Substitutions in a nanobody modelled against an Erysiphe DRBM domain-containing protein

An isoleucine on a β-strand lay at the centre of the modelled site on the target, a DRBM domain-containing protein from Erysiphe, surrounded by side chains from a 125-residue nanobody. All structures and outcomes described here were computed predictions, and none came from a laboratory measurement.

Target sequence: MAGKYEKKLDYLSLRQGWLQPMYVTKIKFSQYIVGVSYRGQSFISKEHPTHDLAREDAAFQAYKFYKS

Starting nanobody: QVQLVETGGGLVQAGGSLRLSCAASGRPISNYYIAWFRQAPGTEREFVALILPGGLTFYADSVKGRFVISRDNDKNMAYLQMNSLKSEDTAIYYCGAIRSPGGAFRVTARLFDYWGQGTQVTVSS

A model of the two together, with the target as the first chain:
């Protein structure tokens, strides 16, 4: 299920006519790191114990950058 | 503290391949984030590829599936294998290094403390 900031990015993209964000998940030693590529920029999460937390962390960084 | 030197650039036909090397000295790079950026005339440095100390990799959308970043900590080297080259890949390629960004981050050239002099890659059509 998409998290809060993933949904906000999707909506922003629809309103602006932009391509959707692209997410990549990496796992090592039971920790997750997610990278998101959006509008030519790359945002990397911290290590998180779950995929959902890492994905939201990366989405938050992207949303914050483009909202401001 | 860390000195970086890029090699392996050159002239290559579209569709061809090149392998860039980033030789580090001064300190072991095993705990460093290593990235490749590139810069074409009249533009800012553009993110290409990132490899973390633990070996996880991330790529710009424009190079995914064509470029592979890697590292050899024993030799204090990082590499960029570039395949299926296109004319828009023409640029000066720089390797950069930073110990830790301290959290979640946007991948920008400003994050990196150490840089090499760059190596020119020219893709002819």
């Amino acid at each position: 299920m998409a998290g809060k900031y993933e949904k906000k990015l999707d909506y922003l993209s629809l309103r602006q006519g932009w391509l959707q964000p692209m997410y990549v998940t990496k796992i090592k030693f039971s920790q997750y790191i997610v990278g998101v590529s959006y509008r030519g920029q790359s945002f990397i999460s911290k290590e998180h114990p779950t995929h959902d937390l890492a994905r939201e962390d990366a989405a938050f960084q992207a949303y914050k950058f483009y909202k401001s | 503290q860390v000195q970086l030197v890029e090699t392996g650039g050159g002239l290559v036909q579209a569709g061809g391949s090149l392998r860039l090397s980033c030789a580090a000295s001064g300190r072991p790079i095993s705990n460093y984030y290593i990235a490749w950026f590139r810069q074409a005339p009249g533009t800012e440095r553009e993110f290409v590829a990132l490899i973390l100390p633990g070996g996880l990799t991330f790529y710009a959308d424009s190079v995914k599936g064509r470029f592979v970043i890697s590292r050899d900590n024993d030799k204090n080297m990082a590499y960029l294998q570039m395949n299926s080259l296109k004319s828009e890949d023409t640029a000066i390629y720089y390797c950069g290094a930073i110990r830790s960004p301290g959290g979640a981050f946007r991948v920008t050239a400003r994050l990196f403390d150490y840089w090499g002099q760059g190596t020119q890659v020219t893709v002819s059509s």

Residues were numbered sequentially along each chain, without an antibody numbering scheme. In the starting model, the binder's CDR3 ran alongside the strand carrying that isoleucine, target I44, with F105 and V107 forming backbone hydrogen bonds to target I44 and S42, respectively. CDR2 reached target K26, K28, I33, G35 and I44. In the framework, binder F47 rested against target S42, and binder D61 hydrogen-bonded to target S37. All edits were made in the binder, each round starting from the running best.

Round 1. Following T57S/A109P, predicted binding to the target was essentially unaltered. In CDR2, threonine and serine alike only grazed target K26, while CDR3 position 109 made no lasting contact as alanine or proline. These peripheral positions apparently tolerated the changes, and the starting design remained the running best.

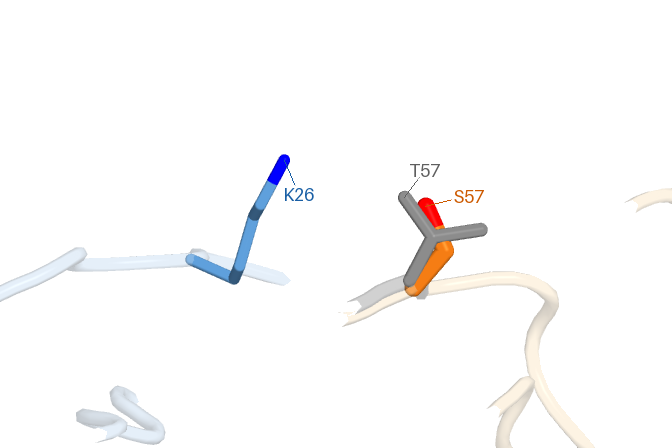
T57S beside target K26, with the old side chain in gray, the new one in orange and target residues in blue. The close-ups each come from a single predicted structure, whose polar contacts are dashed; the text goes by what most predictions agree on, which may be fewer bonds.

Round 2. Once R106I/V107Y was introduced, the nanobody became a much weaker predicted binder. In CDR3, R106 had hydrogen-bonded to target Q41 and lain against Q41, F43 and F65, while V107 had rested against target S42 and I44. The variant could not be placed reliably and was dropped. Isoleucine lacks arginine's reach and polar tip, and tyrosine may have crowded the paired strands.

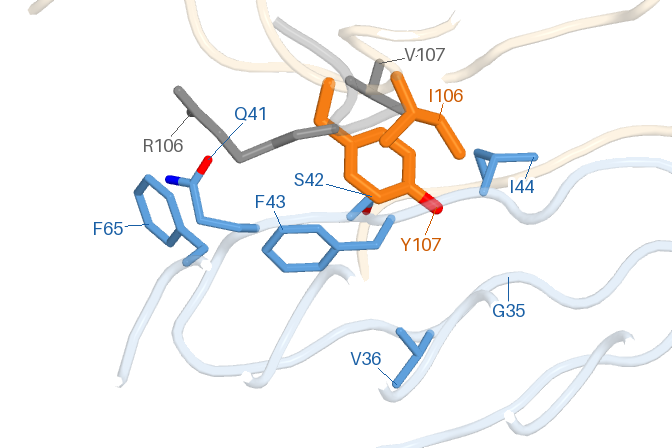
R106I/V107Y overlaid on the earlier pose, near target Q41, S42, F43, I44 and F65.

Round 3. The L50F/V107Y variant seemed, in the model, to bind far less strongly than the running best. L50 in CDR2 had brushed target I44, which V107 also contacted, so both edits added aromatic bulk around the same residue. No dependable binding arrangement emerged. This second loss with V107Y cast suspicion on the tyrosine without isolating it, and neither edit was kept.

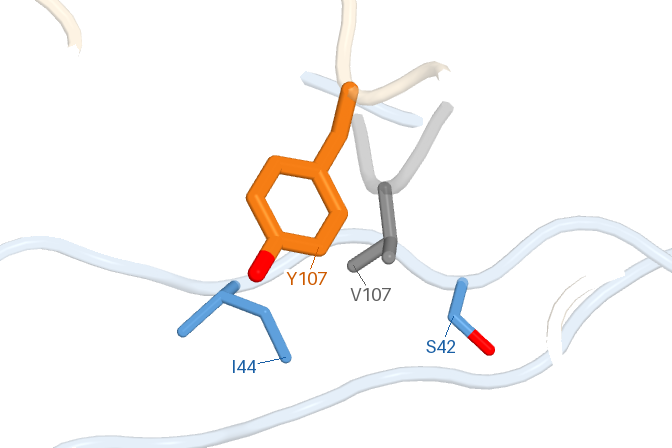
V107Y overlaid on the earlier pose, near target S42 and I44.

Round 4. Following G54A/F105P, predicted binding was sharply reduced. The backbone of G54 in CDR2 had hydrogen-bonded to target K28, and F105 had engaged target I44 through both backbone and side chain. The variant's position was uncertain, and it was discarded. Proline has no amide hydrogen and fits poorly in paired strands, although alanine might also have strained a loop shaped by glycine.

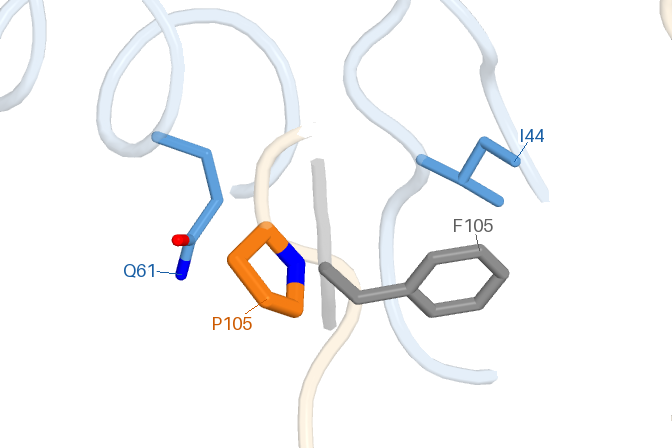
F105P near target I44 and Q61.

Round 5. Once Y59E/G103E was introduced, the nanobody became a weaker predicted binder. Y59 in CDR2 had lightly touched target S37 and S42, whereas the glutamate made no persistent contact. In CDR3, E103 only skimmed target K46, as glycine had, and formed no salt bridge despite the opposite charges. Losing the tyrosine ring or the glycine's flexibility could have been responsible, and the pair was rejected.

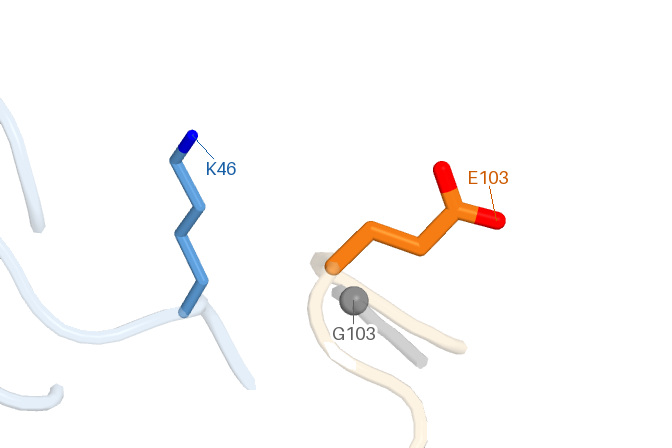
G103E near target K46.

Round 6. The F58I/A104Y variant was predicted to bind much less strongly than the running best. F58 in CDR2 had spread across target K26, I33, G35 and I44, where the glycine's lack of a side chain plausibly left room for a flat ring. A104 in CDR3 had nestled against target S45 and Q61. No trustworthy complex was obtained, perhaps because isoleucine underfilled one site or tyrosine overfilled the other, and the starting design stayed in place.

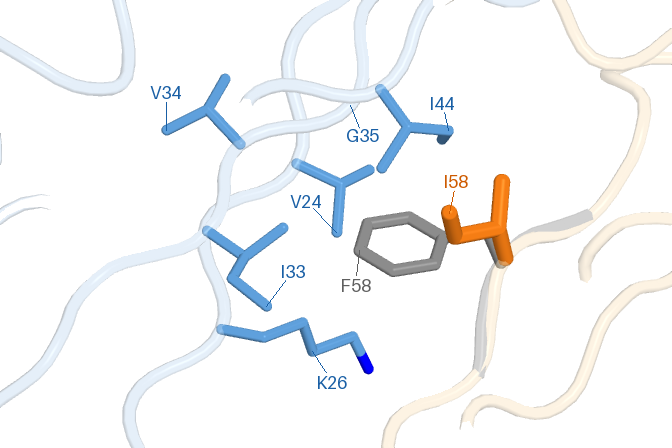
F58I overlaid on the earlier pose, near target K26, I33, G35 and I44.

Round 7. Following L56S/T108S, predicted binding was enhanced. S56 in CDR2 maintained the contact that leucine had made with target K26, and CDR3 position 108 had no consistent contact before or after. Binder L52 newly settled against target I33, suggesting that a smaller residue at 56 let CDR2 sit closer, although the edits were not separated. This variant became the running best.

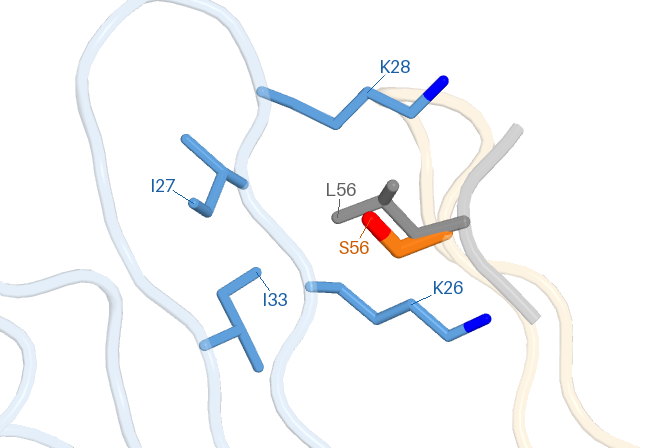
L56S near target K26, K28 and I33.

Round 8. Once S56L/R106T was introduced, the nanobody became a far weaker predicted binder, and no reliable placement was found. S56L restored the original leucine beside target K26, which had been compatible with the starting complex, so R106T was the likelier cause. Threonine was probably too short to hydrogen-bond to target Q41 and cover F43 and F65 as arginine had. S56 and R106 were retained.

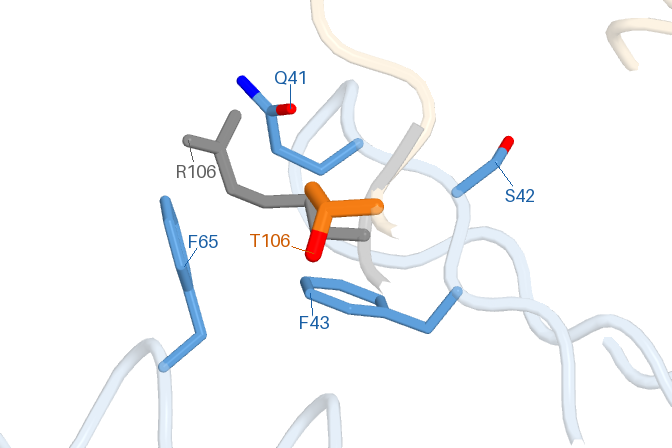
R106T near target Q41, F43 and F65.

Round 9. The N31G/D113S variant appeared, by prediction, to bind more strongly than the running best. Neither position 31 in CDR1 nor position 113 in CDR3 made sustained contact with the target in either design, so the contacts did not explain the gain. An indirect effect on loop shape or charge was possible. Both edits were carried forward alongside L56S/T108S.

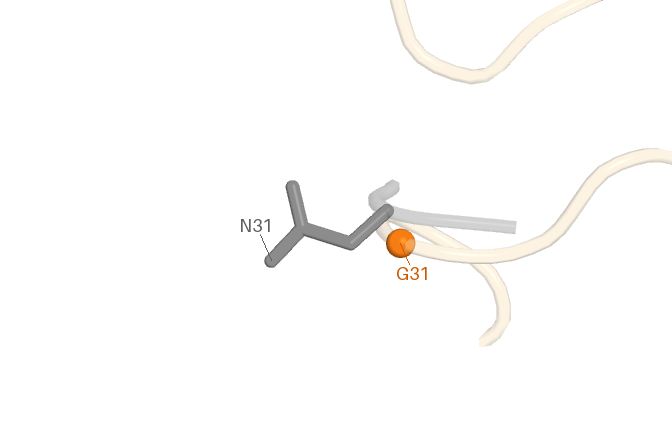
N31G, with no target residue close enough to be drawn.

Round 10. Following P28S/T57S, predicted binding was about the same. Binder position 28 in CDR1 did not engage the target as proline or serine, and S57 again made only glancing contact with target K26. As in round 1, the threonine's methyl group seemed to matter little. The running best was unchanged.

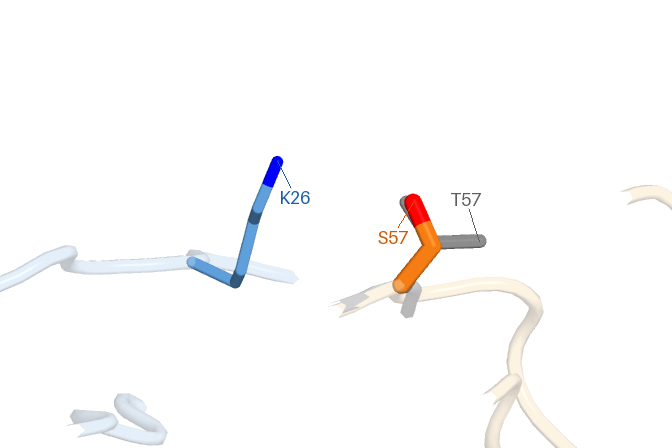
T57S beside target K26.

Round 11. Once F105T/V107F was introduced, the nanobody became a much weaker predicted binder. Both original residues had paired with the target strand through their backbones and contacted target I44 through their side chains. The variant had no well-defined binding mode and was set aside. Threonine offered less hydrophobic surface at 105, and phenylalanine, like tyrosine earlier, may have been too large at 107.

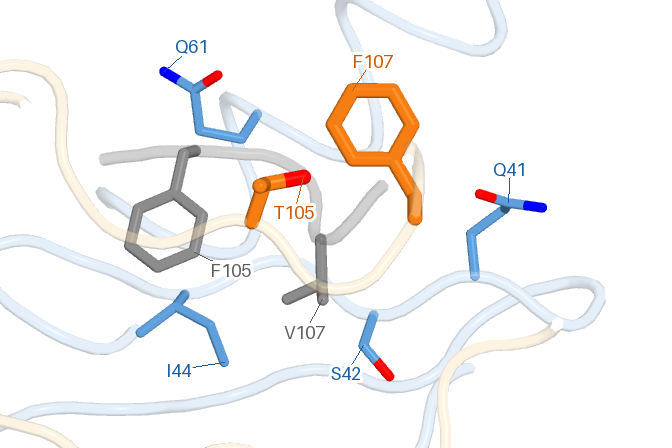
F105T/V107F overlaid on the earlier pose, near target S42, I44 and Q61.

Round 12. The L50R/A104S variant was computed to bind far less strongly than the running best. L50 by then rested against target I44, and A104 against target S45 and Q61. The variant could not be positioned with confidence and was not kept. A long, charged arginine would be a poor partner for isoleucine, though even serine's added hydroxyl might have disturbed the fit at 104.

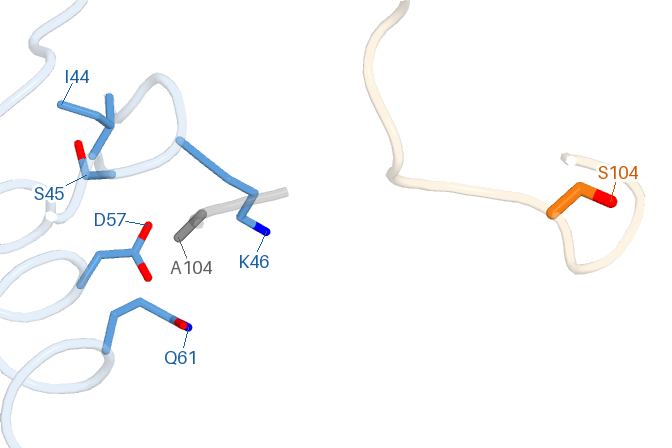
A104S overlaid on the earlier pose, near target S45, D57 and Q61.

Round 13. Following G54P/G103D, predicted binding was greatly reduced. P54 lost the backbone hydrogen bond to target K28 and leaned against target F29 instead, while D103 gained a salt bridge with target K46. These new contacts evidently did not compensate for what was lost, which may have included loop conformations accessible only to glycine. Both glycines were retained.

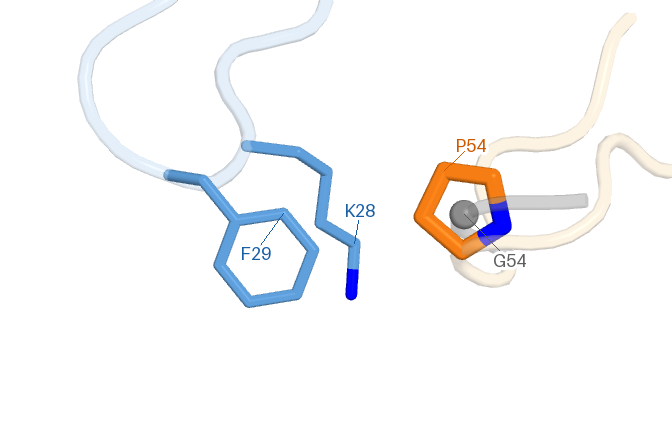
G54P near target K28 and F29.

Round 14. Once A104K/R106Y was introduced, the nanobody became a far weaker predicted binder. Lysine put a long, charged chain where alanine's methyl group had met target S45 and Q61. Tyrosine might have suited target F43 and F65, but probably could not reproduce arginine's hydrogen bond to target Q41. With no credible placement to examine, these explanations remained tentative, and the variant was dropped.

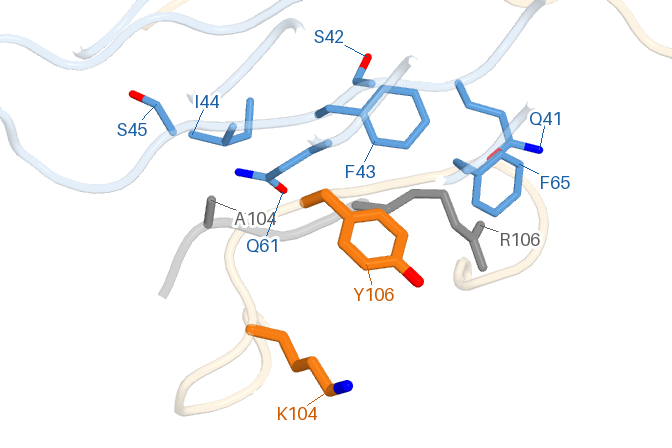
A104K/R106Y near target Q41, F43, S45, Q61 and F65.

Round 15. The T57K/A104M variant seemed, in the model, to bind much less strongly than the running best. T57 had only just reached target K26, where a second lysine could be repelled. Methionine, like the earlier replacements for A104, was larger than the residue that had fitted against target S45 and Q61, consistent with a cramped site. The complex was poorly defined, and neither edit was adopted.

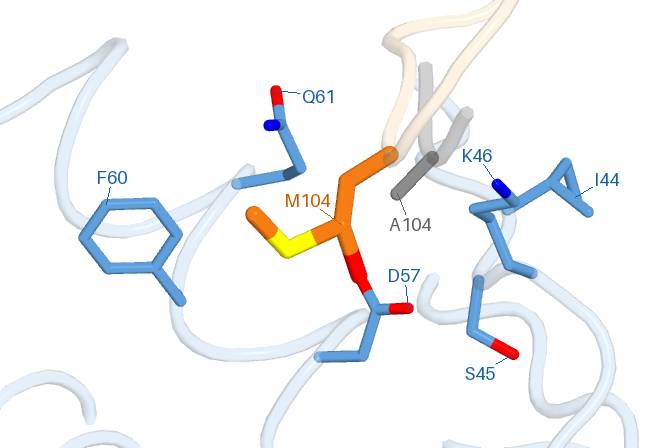
A104M near target S45, D57, F60 and Q61.

Round 16. Following F58R/R106K, predicted binding fell steeply, and the variant could not be seated reliably. Arginine at 58 brought a charge to the largely nonpolar patch around target I33, G35 and I44, next to the like-charged K26. Lysine at 106 preserved the charge but lacked the flat guanidinium group that may have suited target Q41, F43 and F65. The running best was retained.

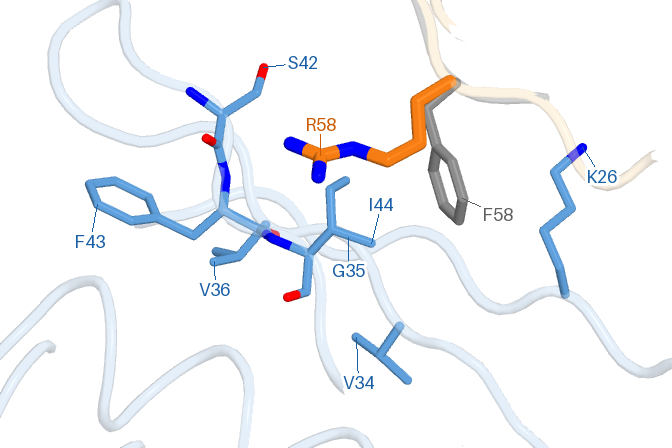
F58R overlaid on the earlier pose, near target K26, G35 and I44.

Round 17. Once G103S/F105L was introduced, the nanobody became a much weaker predicted binder. S103 still brushed target K46, and L105 preserved both the backbone hydrogen bond and the side-chain contact with target I44, but binder L50 lost its contact with I44. Replacing the ring or the glycine may have loosened the cluster around that isoleucine. The edits were discarded.

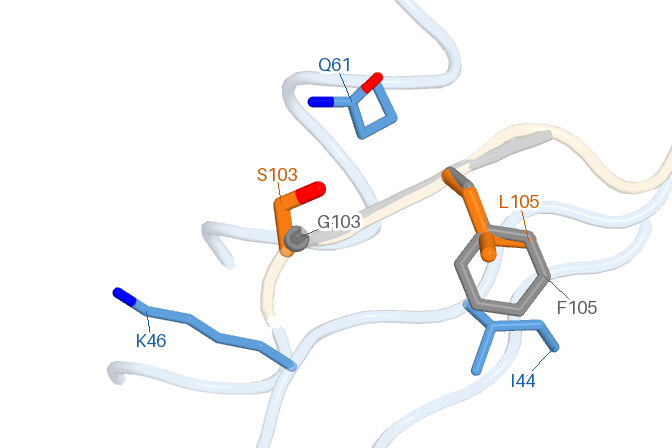
G103S/F105L near target I44, K46 and Q61.

Round 18. The V107L/A109S variant was predicted to bind far less strongly than the running best. L107 kept the backbone hydrogen bond to target S42 and the contacts with S42 and I44, and position 109 still did not engage the target. Binder F58 gained contact with target V34, while R106 no longer lay against target Q41. Because position 109 had tolerated proline, the likelier cause was leucine, which is larger and less strand-favoring than valine. The pair was rejected.

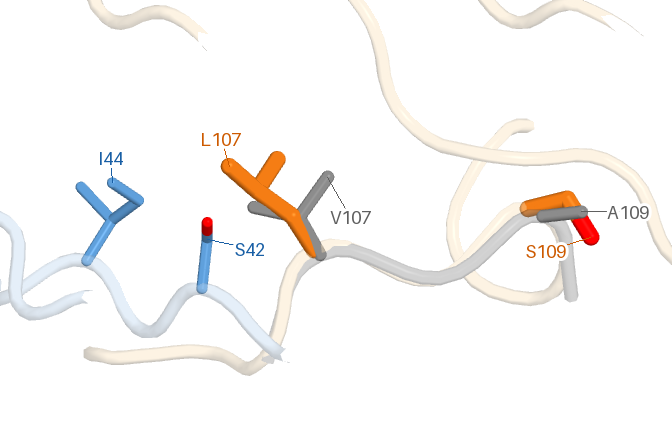
V107L/A109S near target S42 and I44.

The best design overall was that of round 9, carrying N31G/L56S/T108S/D113S. It was predicted to bind better than the starting nanobody, with a confidently modelled interface.

Final nanobody: QVQLVETGGGLVQAGGSLRLSCAASGRPISGYYIAWFRQAPGTEREFVALILPGGSTFYADSVKGRFVISRDNDKNMAYLQMNSLKSEDTAIYYCGAIRSPGGAFRVSARLFSYWGQGTQVTVSS

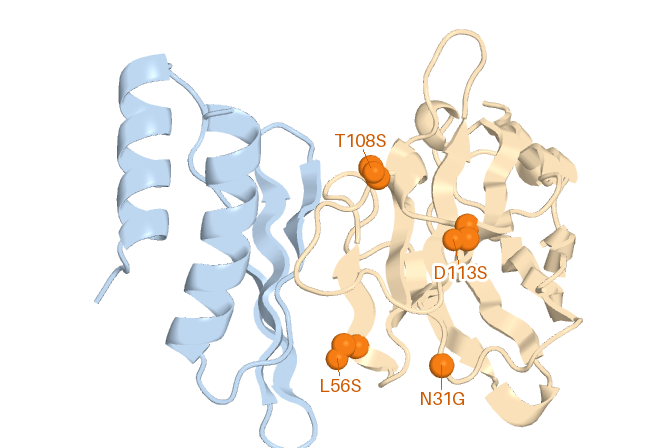
The final complex, with the target in pale blue, the binder in pale orange and side chains differing from the start as orange spheres.

The predictions favored a binder that paired CDR3 with the target strand at S42 and I44 and surrounded I44 with the hydrophobic side chains of L50, F58, F105 and V107. They preferred phenylalanine at 58 and 105, a compact valine at 107, a small alanine at 104 against target S45 and Q61, and arginine at 106 to span target Q41, F43 and F65. Binder G54, L52, F47 and D61 completed the interface at target K28, I33, S42 and S37, respectively. Because edits came in pairs, these individual preferences were inferences.

The predicted gains came from smaller side chains at the rim, as with serine beside target K26, or away from the interface. The models argued against extra bulk at binder positions 104 and 107, charge near target I44, proline in the paired strand, and replacement of R106 or the glycines at 54 and 103, even when a salt bridge to target K46 was gained.